The target is an SseB protein N-terminal domain-containing protein from Aerococcus: MLYFMERKGGLLMTKDIEAVIDRYKEEKTGANTLALLQAVQKSQFQVLLAKDQDGARAGEQERLITVKSPDALTYLAVFTPRGLEAVLADLGPLNTKDLAYADLAAMFMDEKDNPQLAGFMINNNTDHIKFTRELIQKIART

The starting antibody Fv, with heavy (HC) and light (LC) chains each numbered sequentially, is: VH: EVQLVESGGGLVQPGGSLRLSCAASEFTISDYNMSWVRQAPGKGLEWVSVIYKDGSTYYADSVKGRFTISRDNSKNTLYLQMNSLRAEDTGVYYCARLSGRTPFYWGQGTLVTVSS VL: DIQMTQSPSSLSASVGDRVTITCQASQDIGNKLNWYQQKPGKAPKLLIFDTSLMDTGVPSRFSASGSGTDFTFTISSLQPEDIATYYCHQYSSIPVTFGQGTRLEIK

Structure prediction before any mutation:
């Protein structure tokens, strides 16, 4: 017997996105894929920040954290609460920022913006869910 | 801007003592784990010591009993007291601000030369 | 104590070459592995942390992977400004330890 804390008409909570990810990973049906795409669009994620470490400019800018996937492409690393906990164990606290999907998507709509990034990756150490620039742009047209 | 500035290095004879200082700016030193890392000329990096936020301290075996890490929160300064210095202690000494156990920010280093 | 063994100790390569440096831990460290770059006369700079994470200021030609005991650092297309010594570093346990370093030169 399962019961949502928040129901019909509302935004999904961030814990709910983790359950959608789990169902998708268990079985990649059309229904589970659509549920993932819809849940991601209604969610916020945390990004990690680090300050620039170059000499004269050390500490002046905060930079977003990325990961290179096995496809040799570079993705912005974004996290749900469980994914963030997995990274910060023993590493300790880092600065974070919350970004809604709309904020993330905006980073990939103009090909001149962030040309080094192929998209974003949710929970790179656990779930490896990729949202490519092509997928993000397709979602925006739908 | 986060800055760490080491000082107090110099030439000293074996058996001598030095105190290194690391002045921190743009952050409160007691809010972070802090570390000393050294590098002998032409050699690799060697962790020396750490002081955690809670004040606990740990040392590499090569310096245990001879070196003391400390901080003065009123001066926002980290220290390394080095006693009974040996030739193998020669190197550049860096202070670092950690996240957990990972150095994220480093000072410029100060040179310690132990020679007769 | 956890020993970190880097290979090779030094390396000379041409601009545009793919460069690979390996690091082996004497015991399982999970993903708790960093890579530092140290240019001549400078302090080390954290390049990659938690095995594979890097900030947007790190050129896209850099990457790293691995888990457990075996880790790899790669430069996909070597550039002149990549002249440096590279160190792996484990933070799984105290004492935290560095590899012996890999000195990279351009030919």

All complexes here are computed models, and all binding outcomes are predictions drawn from them, not measurements.

Trial 1 makes LC L53F, and the predicted effect on binding is strongly negative. The leucine, in CDR-L2, rests against target I65 and V87, whereas the phenylalanine variant cannot be placed reliably on the target. Both side chains are hydrophobic, so the ring's size or shape is the likely problem.

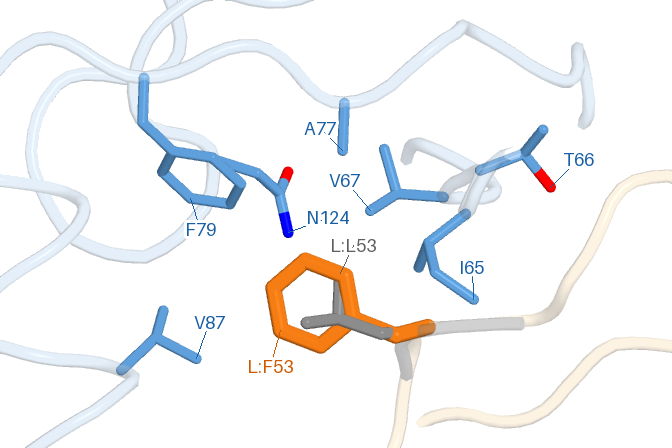
LC L53F near target I65, V67 and V87, with the old side chain gray, the new one orange and target residues blue. These views use one predicted model apiece and draw its polar contacts as dashes; the text follows the consensus of the predictions, so the two can differ.

In trial 2, due to LC M54Q, the modelled interaction is severely undermined. This CDR-L2 methionine hydrogen-bonds to target T66 through its backbone, and with glutamine no dependable complex emerges. Glutamine could in principle make the same bonds, so the contacts do not explain the loss.

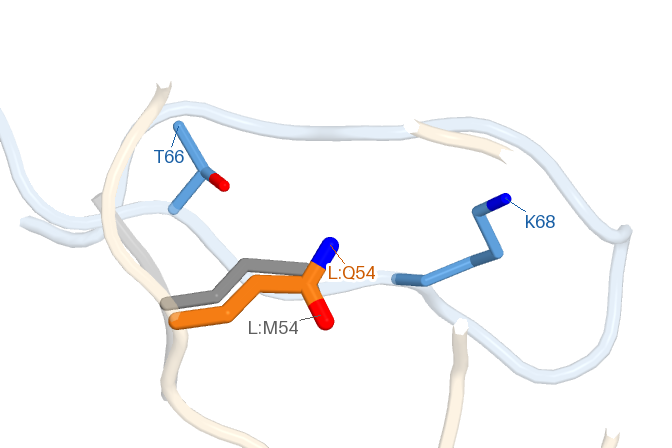
LC M54Q beside target T66 and K68.

Predicted binding after LC D55L, trial 3, is stronger. The CDR-L2 aspartate lies against target R63 alone, while leucine reaches target A50, D52, R63 and I65. A nonpolar side chain probably suits this patch of aliphatic surface better, and avoids putting a negative charge near target D52. Elsewhere, HC W106 picks up target Q53, and target L91 trades its contacts with HC T102 and F104 for one with LC D50. This variant replaces the starting design as the incumbent.

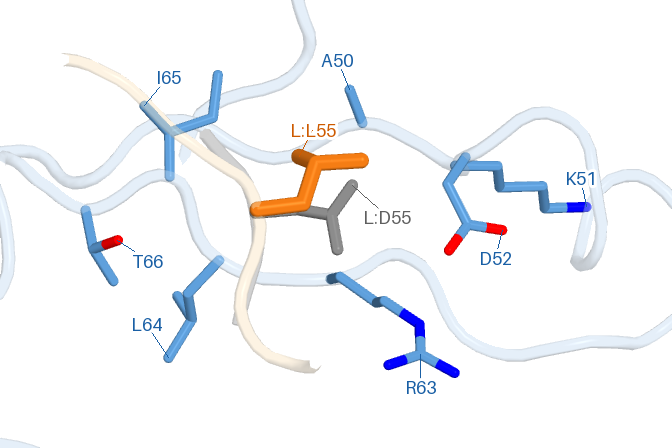
LC D55L among target A50, D52, R63 and I65.

The change in trial 4 is HC R101K + LC L55V, and the computed verdict is strongly destabilizing for binding. In the incumbent, HC R101 in CDR-H3 only grazes target D90, while LC L55 is well surrounded. The variant has no trustworthy binding mode. Valine may be too short to replace the leucine, but the effects of the two mutations cannot be separated.

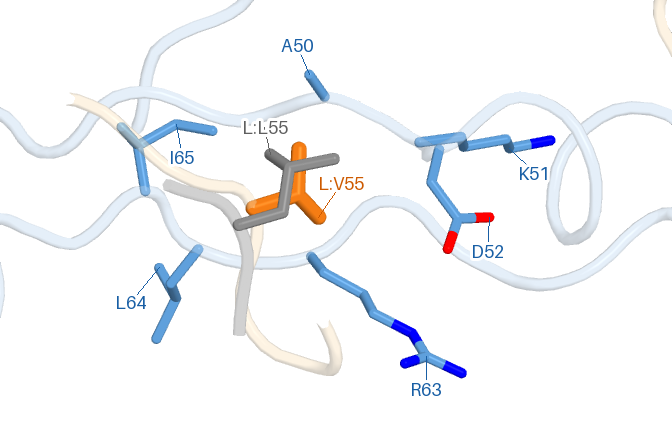
LC L55V among target A50, D52, R63 and I65.

Trial 5 makes HC Y105E, whose predicted effect on binding is sharply negative. The CDR-H3 tyrosine lies along target K51 and Q53 and hydrogen-bonds to the K51 backbone. With glutamate, the Fv's placement becomes uncertain, plausibly because the ring's packing surface and its hydroxyl donor are both gone.

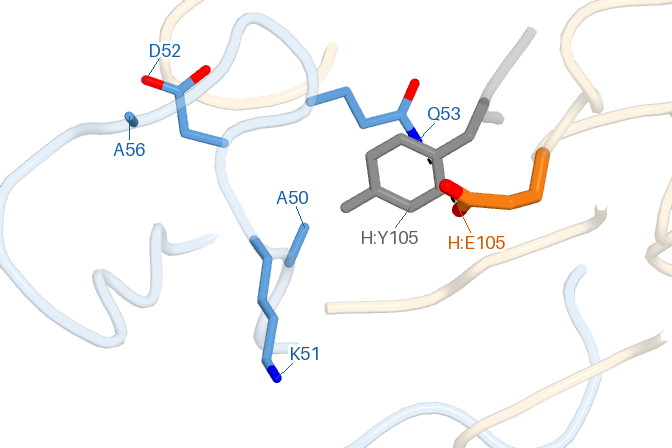
HC Y105E beside target K51, D52 and Q53.

In trial 6, due to LC Y91D, the predicted interaction is badly undermined. The CDR-L3 tyrosine touches target D90 in the incumbent, and the variant yields no convincing complex. Aspartate would remove that packing and bring a second carboxylate toward the target's, and either could be responsible.

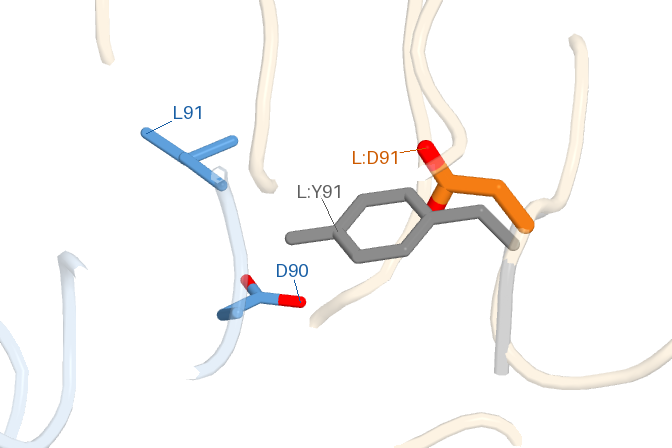
LC Y91D beside target D90 and L91.

Binding after HC F104W + LC S52V, trial 7, is predicted to be stronger. In CDR-H3, phenylalanine touches target A50, and the larger tryptophan spans both A50 and L94. In CDR-L2, serine has a backbone hydrogen bond with target K68, while valine in this model leans on target V67. LC T56 also gains a hydrogen bond to the backbone of target L64. Added hydrophobic contact at either mutated site could account for the gain, and both mutations join the incumbent.

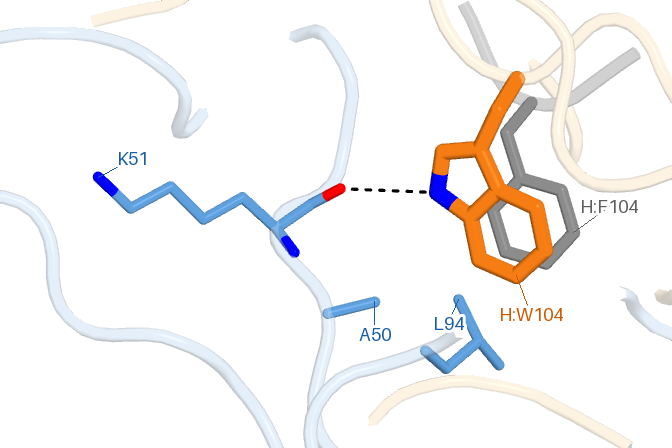
HC F104W near target A50, K51 and L94.

The change in trial 8 is LC F49Y, and the prediction is strongly destabilizing for binding. Either ring at this framework position sits against target I65 and L91, so the added hydroxyl may be poorly accommodated between nonpolar side chains. Although LC M54 gains contact with target K68, LC D50 loses target L91, HC E1 stops packing against target R57, and HC S99 loses its hydrogen bond to target P93.

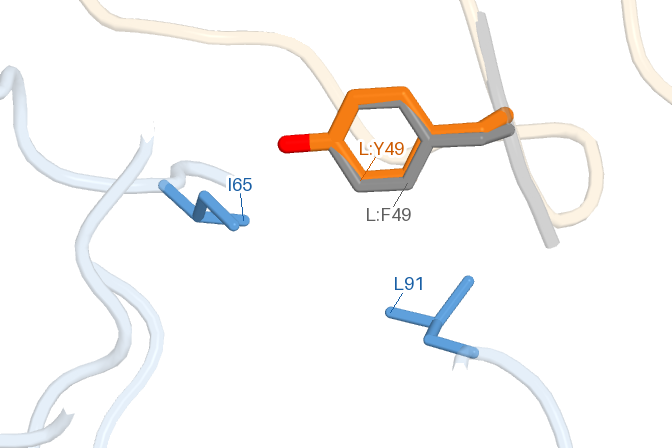
LC F49Y beside target I65 and L91.

Trial 9 makes LC L53V, and the effect on computed binding is strongly negative. Leucine now contacts target I65 and V67, and valine leaves the complex without a reliable arrangement. Since a larger and a smaller hydrophobic residue both fare badly, the site appears to select for leucine's particular reach and shape.

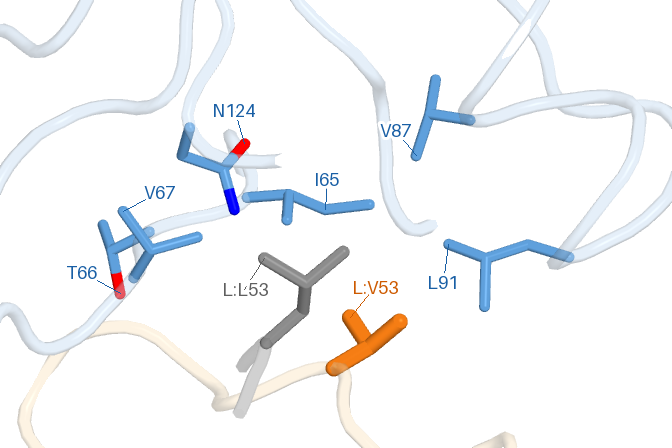
LC L53V near target I65, V67 and V87.

In trial 10, due to HC Y105N, the modelled interaction is greatly undermined. Tyrosine covers target K51, D52 and Q53 and bonds to the K51 backbone, whereas asparagine merely brushes Q53. The hydrogen bonds from HC S99 to target P93 and from HC W106 to target Q53 also disappear. Together with trial 5, this suggests that a smaller polar group cannot stand in for the ring.

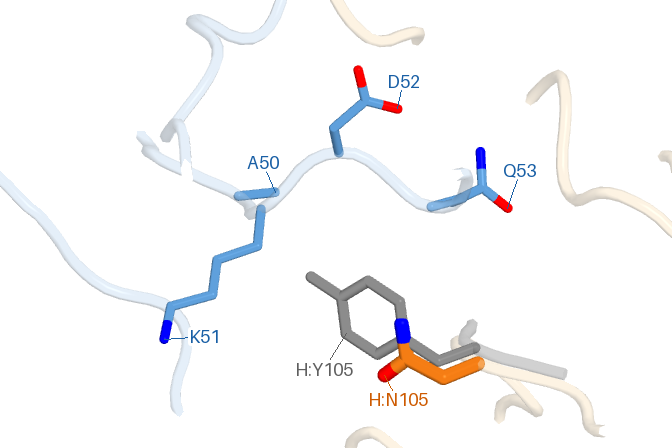
HC Y105N beside target K51, D52 and Q53.

Predicted binding after LC T56Q, trial 11, is stronger. This CDR-L2 position keeps its main-chain hydrogen bonds to target R63 and L64 and its packing against L64. Glutamine gives up threonine's side-chain bond to the L64 backbone, but adds contact with target T66 and a hydrogen bond to target N114. Its extra length seems to bring a new polar partner within reach, and the mutation is carried into the incumbent.

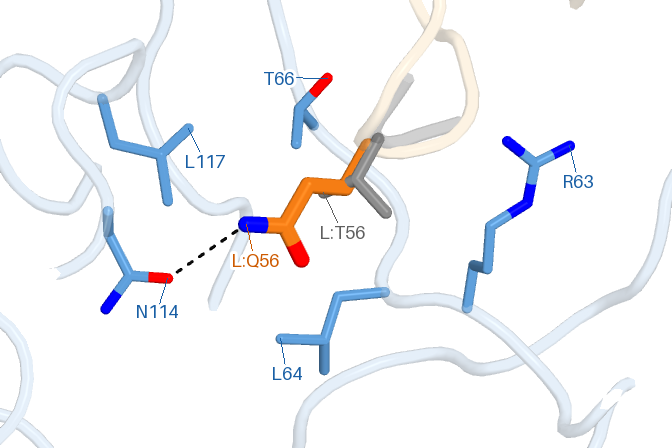
LC T56Q among target R63, L64, T66 and N114.

The change in trial 12 is LC M54I, and the computed verdict is heavily destabilizing for binding. Isoleucine keeps the backbone pairing with target T66 but loses methionine's additional hydrogen bond to that residue. CDR-H3 changes too: HC G100 and R101 gain bonds to target L91 and D90, while HC W104 loses target A50 and HC Y105 loses target K51. Given trial 2, methionine may help set how the Fv sits, though its own contacts do not show how.

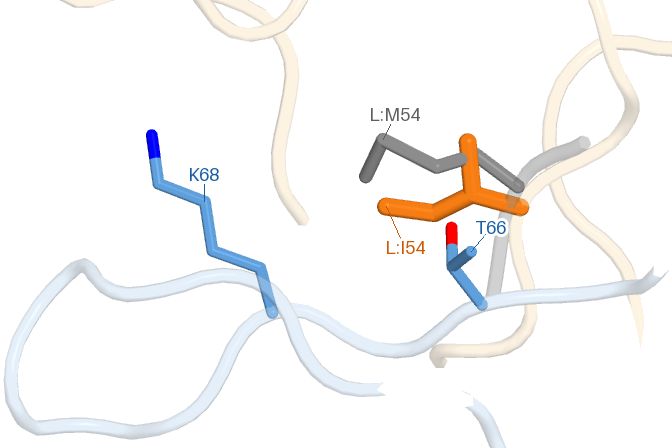
LC M54I beside target T66 and K68.

Trial 13 makes LC L55R, with a strongly negative predicted effect on binding. Leucine nestles among target A50, K51, D52 and R63, and the arginine variant finds no credible docking position. A long cationic side chain is probably too large here, and could be repelled by target K51 and R63.

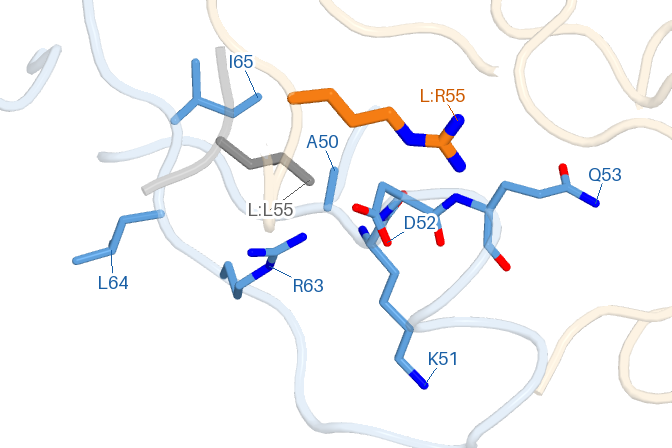
LC L55R, laid onto the earlier design's pose, among target A50, K51, D52 and R63.

In trial 14, due to LC L55D, the predicted interaction is undermined. The restored aspartate forms a salt bridge with target R63 but gives up leucine's contacts with target A50, K51 and D52. HC V2 and W104 also lose target A56 and A50, respectively. In line with trial 3, filling this site seems to be worth more than pairing a charge.

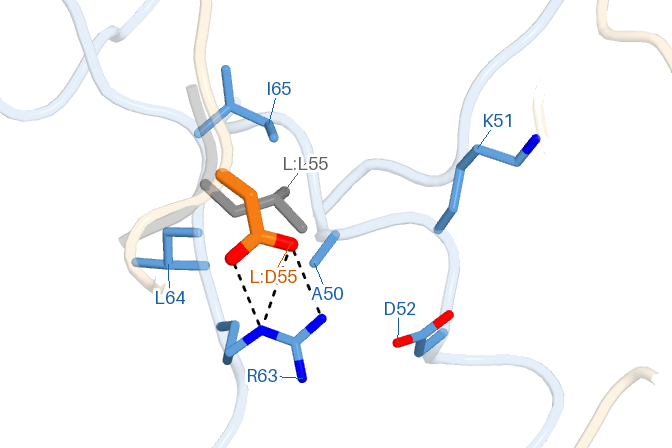
LC L55D among target A50, K51, D52 and R63.

Modelled binding after HC W104F, trial 15, is weaker. Phenylalanine retains target L94 but lacks tryptophan's contact with target A50 and its hydrogen bond to the target K51 backbone, for which a phenyl ring has no donor. HC V2 again loses target A56. This reversion isolates one half of trial 7 and supports a contribution from tryptophan, while leaving that of LC S52V unknown.

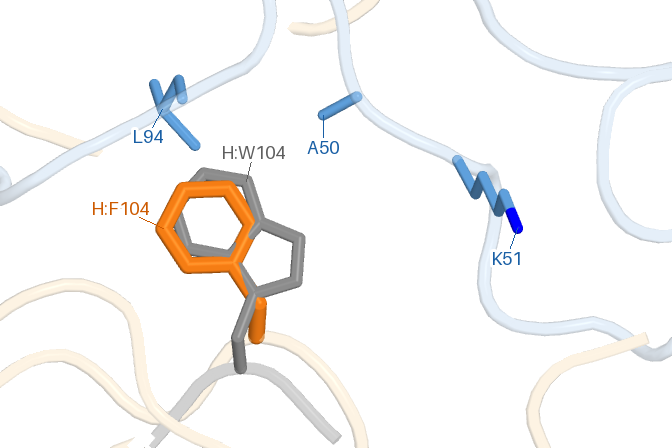
HC W104F near target A50, K51 and L94.

The change in trial 16 is LC L55H, and the predicted verdict is strongly destabilizing for binding. Histidine hydrogen-bonds to target D52 and still touches D52 and R63, but lacks leucine's contacts with target A50 and K51. Farther away, LC D50 leaves target D90 and L91, while HC G100 and T102 engage L91. Once more, a polar bond at this position apparently fails to repay the loss of a good aliphatic fit.

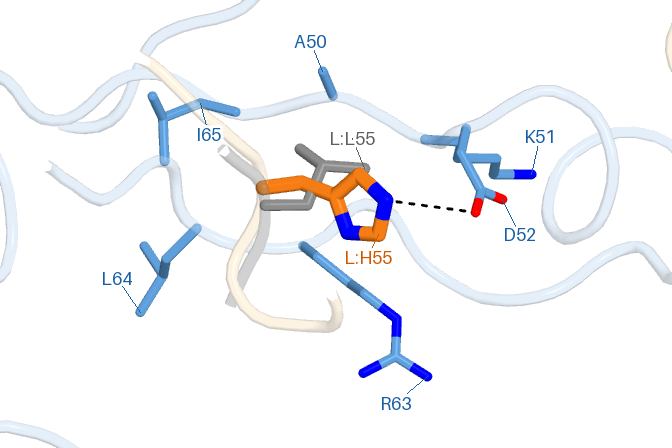
LC L55H among target A50, K51, D52 and R63.

The best design overall is the incumbent from trial 11, HC F104W + LC S52V + LC D55L + LC T56Q, which is confidently modelled and predicted to bind far better than the start: VH: EVQLVESGGGLVQPGGSLRLSCAASEFTISDYNMSWVRQAPGKGLEWVSVIYKDGSTYYADSVKGRFTISRDNSKNTLYLQMNSLRAEDTGVYYCARLSGRTPWYWGQGTLVTVSS VL: DIQMTQSPSSLSASVGDRVTITCQASQDIGNKLNWYQQKPGKAPKLLIFDTVLMLQGVPSRFSASGSGTDFTFTISSLQPEDIATYYCHQYSSIPVTFGQGTRLEIK

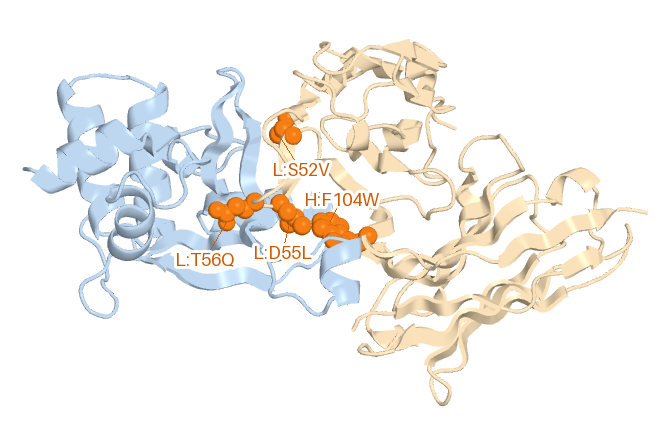
The whole final complex, with the target pale blue, the binder pale orange and the side chains that differ from the start as orange spheres.

The predictions favor a binder whose CDR-L2 backbone pairs with the target strand from R63 to K68, supported by closely fitted side chains. They prefer leucine at LC 53 against target I65 and V67, methionine at LC 54, leucine at LC 55 between target A50 and R63, and glutamine at LC 56 reaching target N114. Valine at LC 52 is compatible, though untested alone. In CDR-H3 they favor aromatics that can donate a hydrogen bond, HC W104 and Y105, both engaging the target K51 backbone. LC F49 covers target I65 and L91, and LC Y91 meets target D90.

The predictions disfavor charged or polar residues at LC 55, loss of the ring at HC 105, aspartate at LC 91 and an added hydroxyl at LC 49. Even hydrophobic swaps at LC 53 and 54 are costly in these models, so shape appears to matter there as well as chemical class.